The target is an SH3b domain-containing protein, possibly a single domain of it: MVLGTPVVADADTIRTYPVAPGVRLNVRSGPGTTYGIVRVLPEGARVPIFCQTTGTTVTGPYGTSKIWDNIDNGEYVSDAYVYTGSDGNVASPCG

The starting binder is a nanobody, numbered sequentially rather than by an antibody scheme: DVQLVESGGGLVQPGGSLRLSCAASESISSSEPMAWYRQGPGEQRELVAVILSGDRTLYADSVKGRFTISRDNAKNMVYLLMSNLRPEDTAVYYCNRLIRTPWGQGTQVTVSS

Predicted complex (target, then binder):
Amino acid sequence: MVLGTPVVADADTIRTYPVAPGVRLNVRSGPGTTYGIVRVLPEGARVPIFCQTTGTTVTGPYGTSKIWDNIDNGEYVSDAYVYTGSDGNVASPCG
Amino acid sequence: DVQLVESGGGLVQPGGSLRLSCAASESISSSEPMAWYRQGPGEQRELVAVILSGDRTLYADSVKGRFTISRDNAKNMVYLLMSNLRPEDTAVYYCNRLIRTPWGQGTQVTVSS
Repeated sequence: MVLGTPVVADADTIRTYPVAPGVRLNVRSGPGTTYGIVRVLPEGARVPIFCQTTGTTVTGPYGTSKIWDNIDNGEYVSDAYVYTGSDGNVASPCG
Repeated sequence: DVQLVESGGGLVQPGGSLRLSCAASESISSSEPMAWYRQGPGEQRELVAVILSGDRTLYADSVKGRFTISRDNAKNMVYLLMSNLRPEDTAVYYCNRLIRTPWGQGTQVTVSS
């Protein structure tokens, strides 16, 4: 059975989390669907989460969420599309 | 609004060490993640090290065990200590705020005999 669980990394390795199967996920310049799309992640992408902040509400495969994940310099994705294995936050607040 | 300036690059032999510095024009919260990236010739910019809230540090596999990110919030500085350098570490190195910052000019590291 292949579960969409996060890749378990060594304590000091950059951890990544899978984007929902079959999804091409929009990457936004800020924490919300009102921010411009800066790129689109291909199916099967994995993303790091460096900090998390609240933004616009998104309903996705993993539920309805206001949480947005910072994945790179000035890049955000909705947590509703990222499998973290947790109902809560997996990283510190961005601010 | 925060300006970041990288320095400390240079020419070094394989196996050598360098410490890169990143000076911020004003203080950045100790809870805000900071990172070092690098871009080699003809390559895309890649993330090499991150320092998170509580000074937790994370590394790309290619530099783990050789590079150390640190910061001194009192001096508005972020550092990258690079040890056991290899030719493939040749790149322009940039520091950046992960939440949002324009890119600086970076600092060139060249590892060559």

The nanobody's P33, L47, V50, L52 and L98 gather around target F50. The backbone of its Y59 pairs with target D12 and I14, while its Y37, N96 and R97 hydrogen-bond to target N73. All structures and binding effects here are computed predictions, not measurements.

Each variant is built on the reference, the best design so far. Substitutions are always in the binder.

Q: What do L52F, S53Y, T57V and Y59W do together?

A: Predicted binding is greatly reduced. L52 packs on target F50 in the reference, where S53 and T57 only graze the target. The added bulk may not fit, but without a reliable pose the cause stays open.

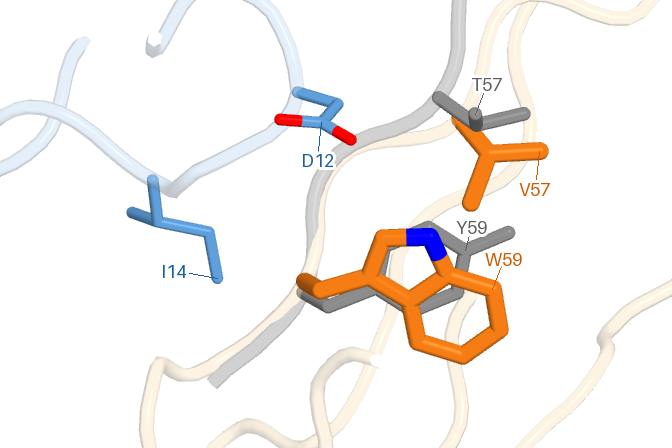
Y59W and T57V near target D12 and I14, with old side chains gray, new ones orange and target residues blue. Only one of the repeated predictions is pictured each time, with dashes for its possible hydrogen bonds; only those that persist from model to model count as bonds in the text.

Q: What about S31K with I99R?

A: Predicted binding is sharply reduced, with no dependable pose. S31 is peripheral, whereas I99 packs on target C94, a nonpolar contact that arginine may suit poorly.

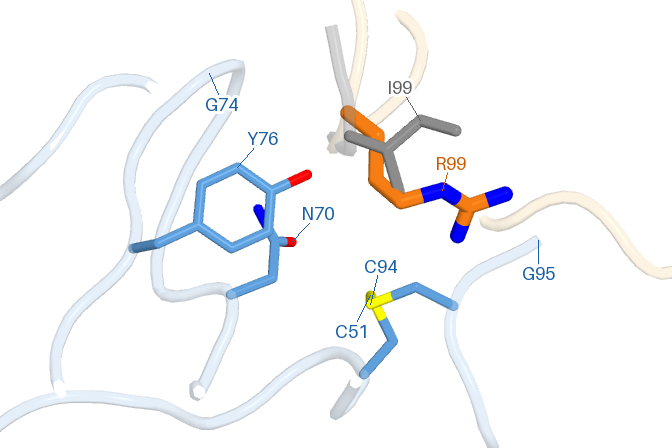
I99R near target Y76 and C94.

Q: How do S31A and I99Y fare?

A: Predicted binding is reduced. A31 makes no lasting contact. Y99 hydrogen-bonds to the backbone of target G95 but gives up isoleucine's contacts with target Y76 and C94, perhaps a poor exchange.

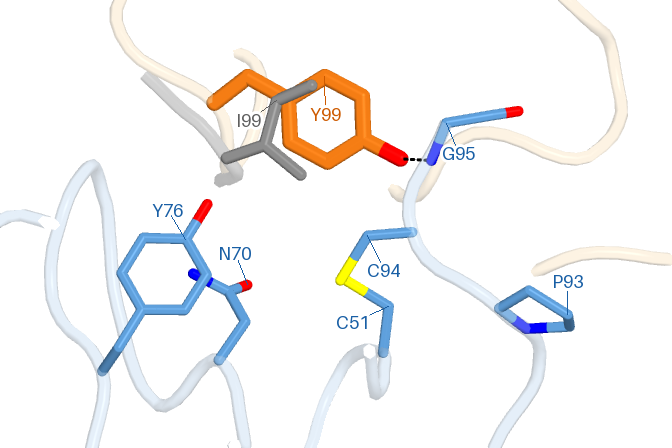
I99Y near target Y76, C94 and G95.

Q: What follows from P33T and N96R?

A: They leave predicted binding reduced. The pose shifts, and T33 trades packing on target F50 and C51 for a backbone hydrogen bond to target N73. R96 loses asparagine's bond to that residue, possibly because it is too long.

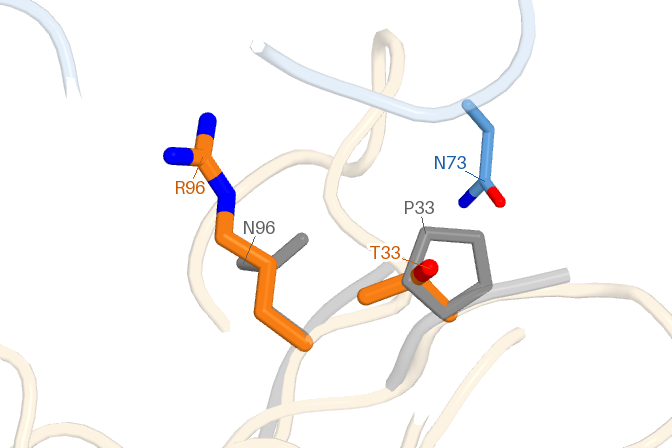
P33T and N96R by target N73, with the old binder laid onto the new pose.

Q: What does E32Y do in CDR1?

A: Predicted binding is greatly reduced. Glutamate only brushes target C94, while tyrosine packs on target G95. Binder Y37, N96 and R97 lose hydrogen bonds to target N73, suggesting that the ring disturbs the fit nearby.

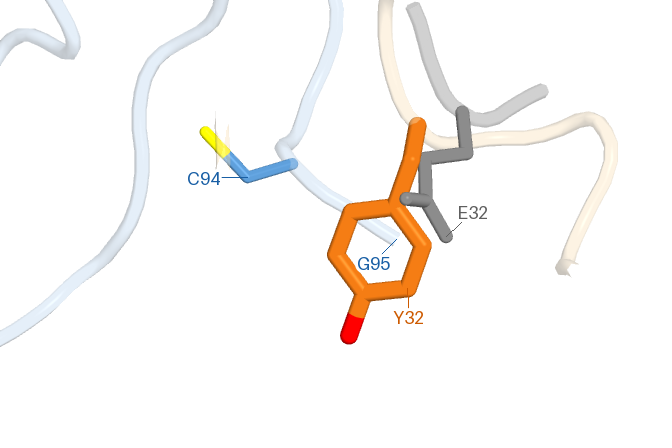
E32Y near target C94 and G95.

Q: And V50Y with L58K in CDR2?

A: Predicted binding is much reduced. Y50 adds target I14 to valine's packing on target F50, and K58 gains a hydrogen bond to the backbone of target A11. However, binder L52 leaves target F50, perhaps crowded out by the tyrosine.

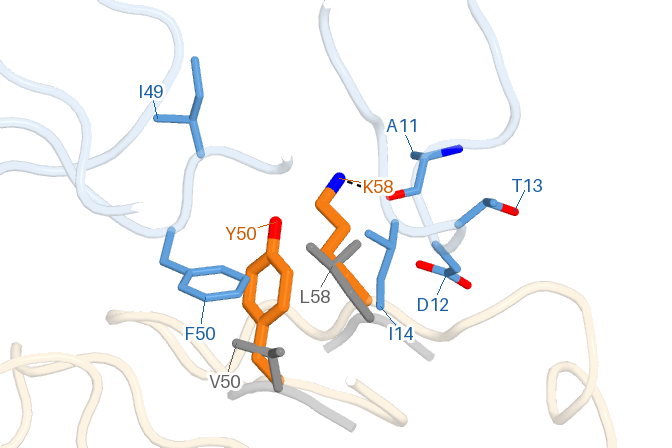
L58K and V50Y near target A11, I14 and F50.

Q: How does the set S31N, L52P, T57V and T101I perform?

A: Predicted binding is heavily reduced. Positions 31, 57 and 101 remain marginal, but P52 loses leucine's packing on target F50, and binder I99 loses its contacts. Proline's restricted backbone may distort CDR2.

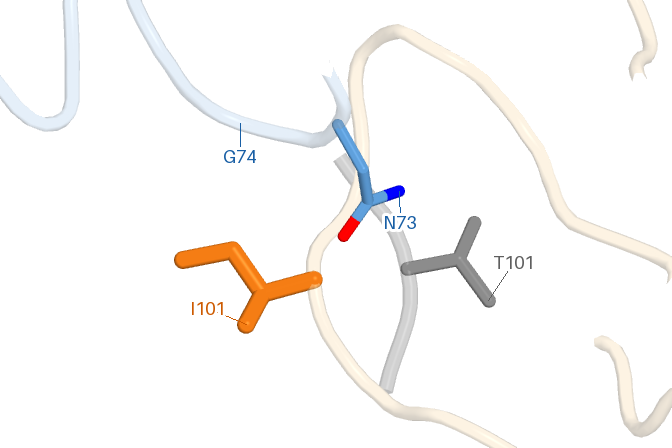
T101I near target N73 and G74.

Q: What does N96S do in CDR3?

A: Predicted binding is improved, and this variant becomes the reference. The shorter serine keeps the hydrogen bond to target N73, while binder R97 loses its own. The contacts do not explain the gain.

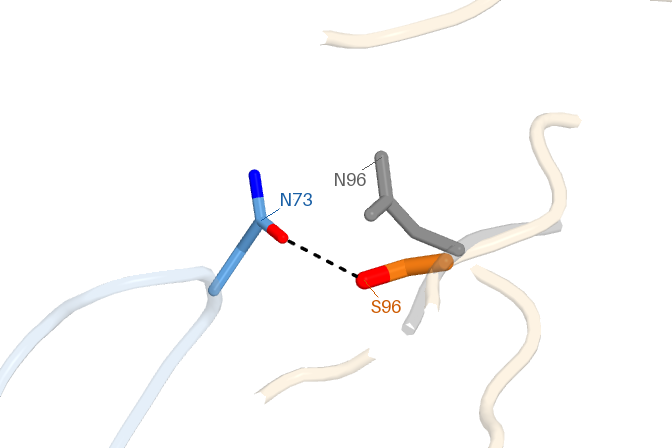
N96S beside target N73.

Q: What comes of L58V, Y59V, S96D and T101F?

A: Predicted binding is greatly reduced. V59 keeps the backbone pairing and D96 still bonds to target N73, but V58 loses target T13. F101 moves from target G74 to N73, possibly displacing binder W103, which loses its packing there.

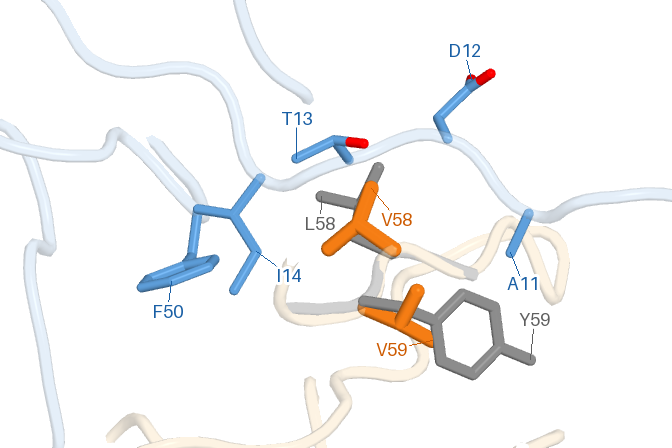
L58V and Y59V near target D12 and I14, with the old binder laid onto the new pose.

Q: What about Y59E with L98F?

A: Here predicted binding is strongly reduced. E59 preserves the backbone pairing and F98 keeps leucine's contacts, yet binder L52 loses target F50. The ring may crowd that patch, or target D12 may repel the glutamate.

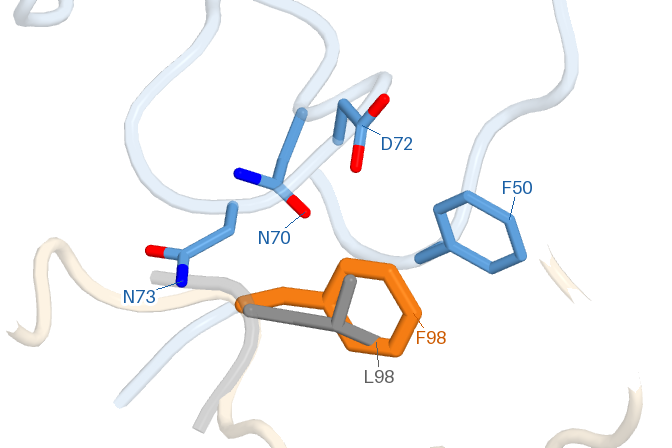
L98F near target F50 and D72.

Q: What does P33R do alone?

A: Predicted binding is greatly reduced. Arginine retains proline's packing and adds hydrogen bonds to the backbone of target F50 and P93. Binder L52 and L98 lose packing on target F50 and D72 respectively, so the long side chain seems to fit this pose poorly.

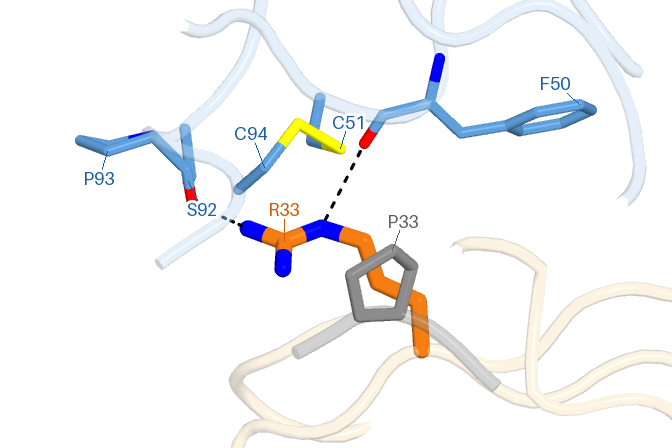
P33R near target F50, C51 and P93.

Q: How do S31G and S53G fare?

A: Predicted binding is essentially unchanged, and the reference stays. G31 loses serine's hydrogen bond to target G95, while position 53 still just skims target S92. Neither hydroxyl appears essential.

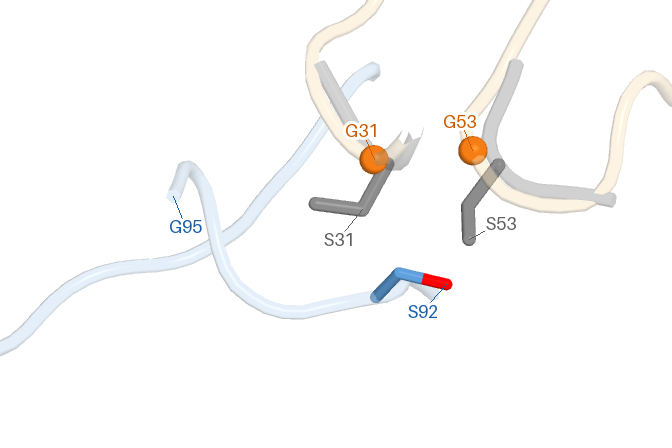
S31G and S53G near target S92 and G95.

Q: What happens with P33R, M34L, L58K and I99L?

A: Predicted binding is improved, and all four are carried forward. The pose shifts: R33 still packs on target F50 but forms a salt bridge with target D72. K58 hydrogen-bonds to the backbone of target A11, its nonpolar stem lying against target I14 and F50. L99 moves from target Y76 and C94 to R39, P48 and I71, and L34 has no steady contact.

P33R and L58K each appeared in losing variants, so their value probably depends on context. No single substitution can take the credit.

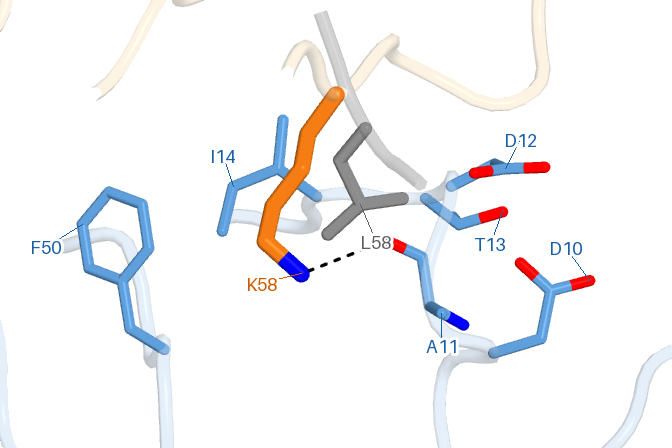
L58K near target A11, D12, I14 and F50.

Q: What do L98I and L99Y do?

A: Predicted binding is sharply reduced. I98 keeps leucine's packing, but Y99 leaves target P48 and I71 for P42, A45 and R46, and binder R33 loses its salt bridge. The ring may be too large for leucine's site.

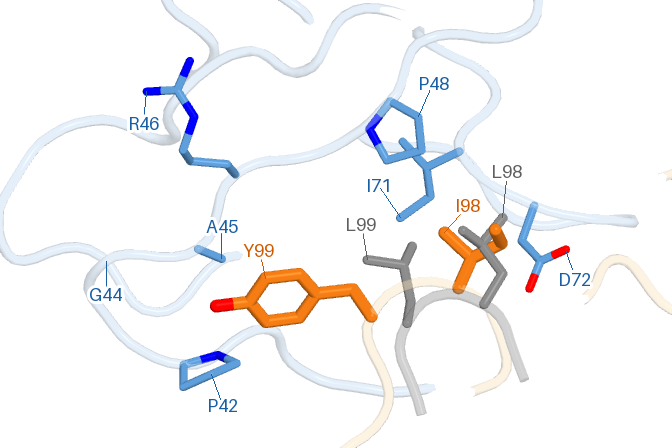
L99Y and L98I near target R46, P48 and D72.

Q: And S53G with S96N?

A: Predicted binding is improved, making this the reference. Neither position holds a steady contact before or after, so the effect is presumably indirect. Binder R33 swaps its salt bridge for a hydrogen bond to target N70, L98 gains a backbone bond to target R39, and L99 packs on target V47 in place of I71.

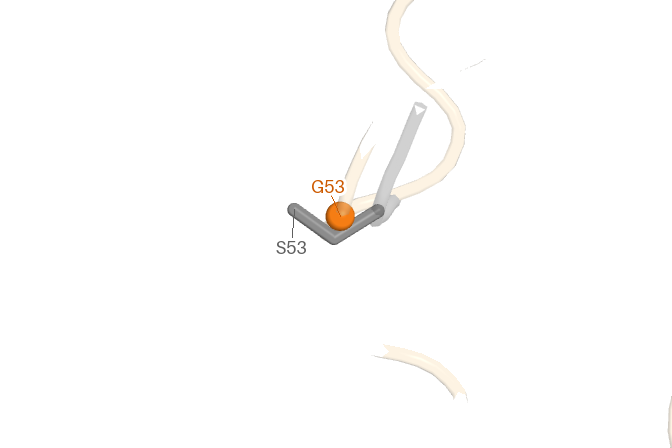
S53G, with no target residue close enough to draw.

Q: How do S31E, L52F, L98R and L99Y perform?

A: Predicted binding is greatly reduced, and no trustworthy pose emerges. S31 is marginal, but the replaced leucines pack on target F50, L41, V47 and P48. Charge and extra bulk probably suit this nonpolar surface badly.

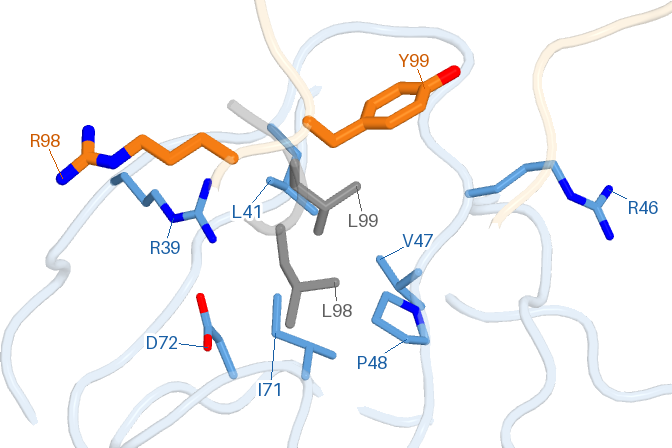
L99Y and L98R near target V47, P48 and D72, with the variant laid onto the earlier pose.

Q: What does Y59S do?

A: Predicted binding is about unchanged, so tyrosine stays. Serine makes the same backbone hydrogen bonds to target D12 and I14, suggesting that the ring contributes little.

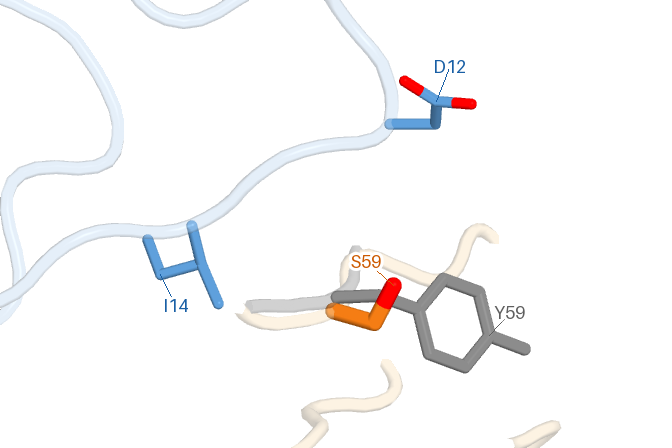
Y59S beside target D12 and I14.

Q: What about K58N with L99N?

A: Predicted binding is much reduced. N58 no longer reaches target A11 or F50, and N99 loses the packing on target L41, V47 and P48 and the bond to target R39. Asparagine is probably too short at 58 and too polar at 99.

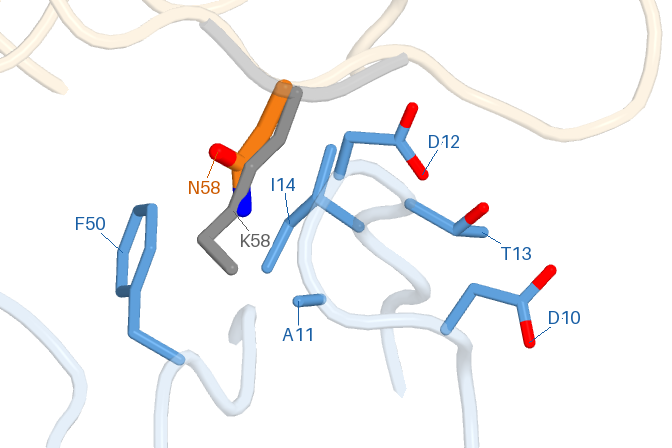
K58N near target A11, I14 and F50.

The best design is the variant that added S53G and S96N. It differs from the start by P33R, M34L, S53G, L58K and I99L, and its predicted binding is greatly improved, with a confidently modelled interface.

Its sequence is: DVQLVESGGGLVQPGGSLRLSCAASESISSSERLAWYRQGPGEQRELVAVILGGDRTKYADSVKGRFTISRDNAKNMVYLLMSNLRPEDTAVYYCNRLLRTPWGQGTQVTVSS

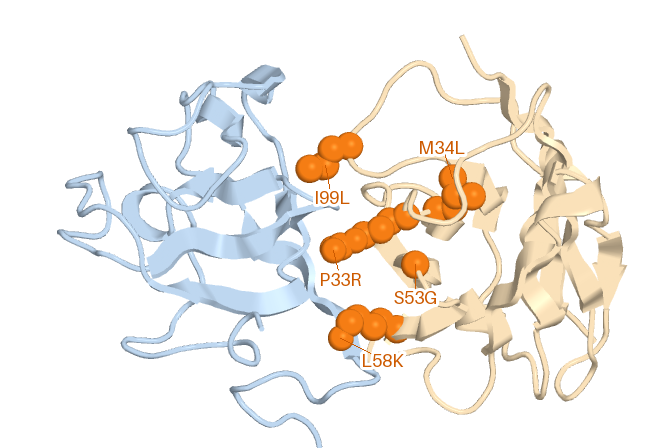
The final complex, target pale blue and binder pale orange, with side chains that differ from the start as orange spheres.

The predictions favor aliphatic side chains around the target's nonpolar strands: binder L47 and V50 on target I14, binder V50, L52 and L98 on target F50, and binder L99 on target L41, V47 and P48. In the final pose, long basic residues suit binder positions 33 and 58, where they pack on target F50 and reach hydrogen-bond partners at target N70 and A11.

Backbone bonds link binder 59 to target D12 and I14, and binder 98 and 99 to target R39. Tyrosine or serine serves at 59. Salt bridges join binder D61, K64 and R100 to target R15, D10 and E75 respectively, though no variant tests them.

The predictions disfavor tyrosine at binder position 32. They also argue against aromatic rings at 50, 52, 98 and 99 and polar replacements for the CDR3 leucines, although those changes were only tried in combination.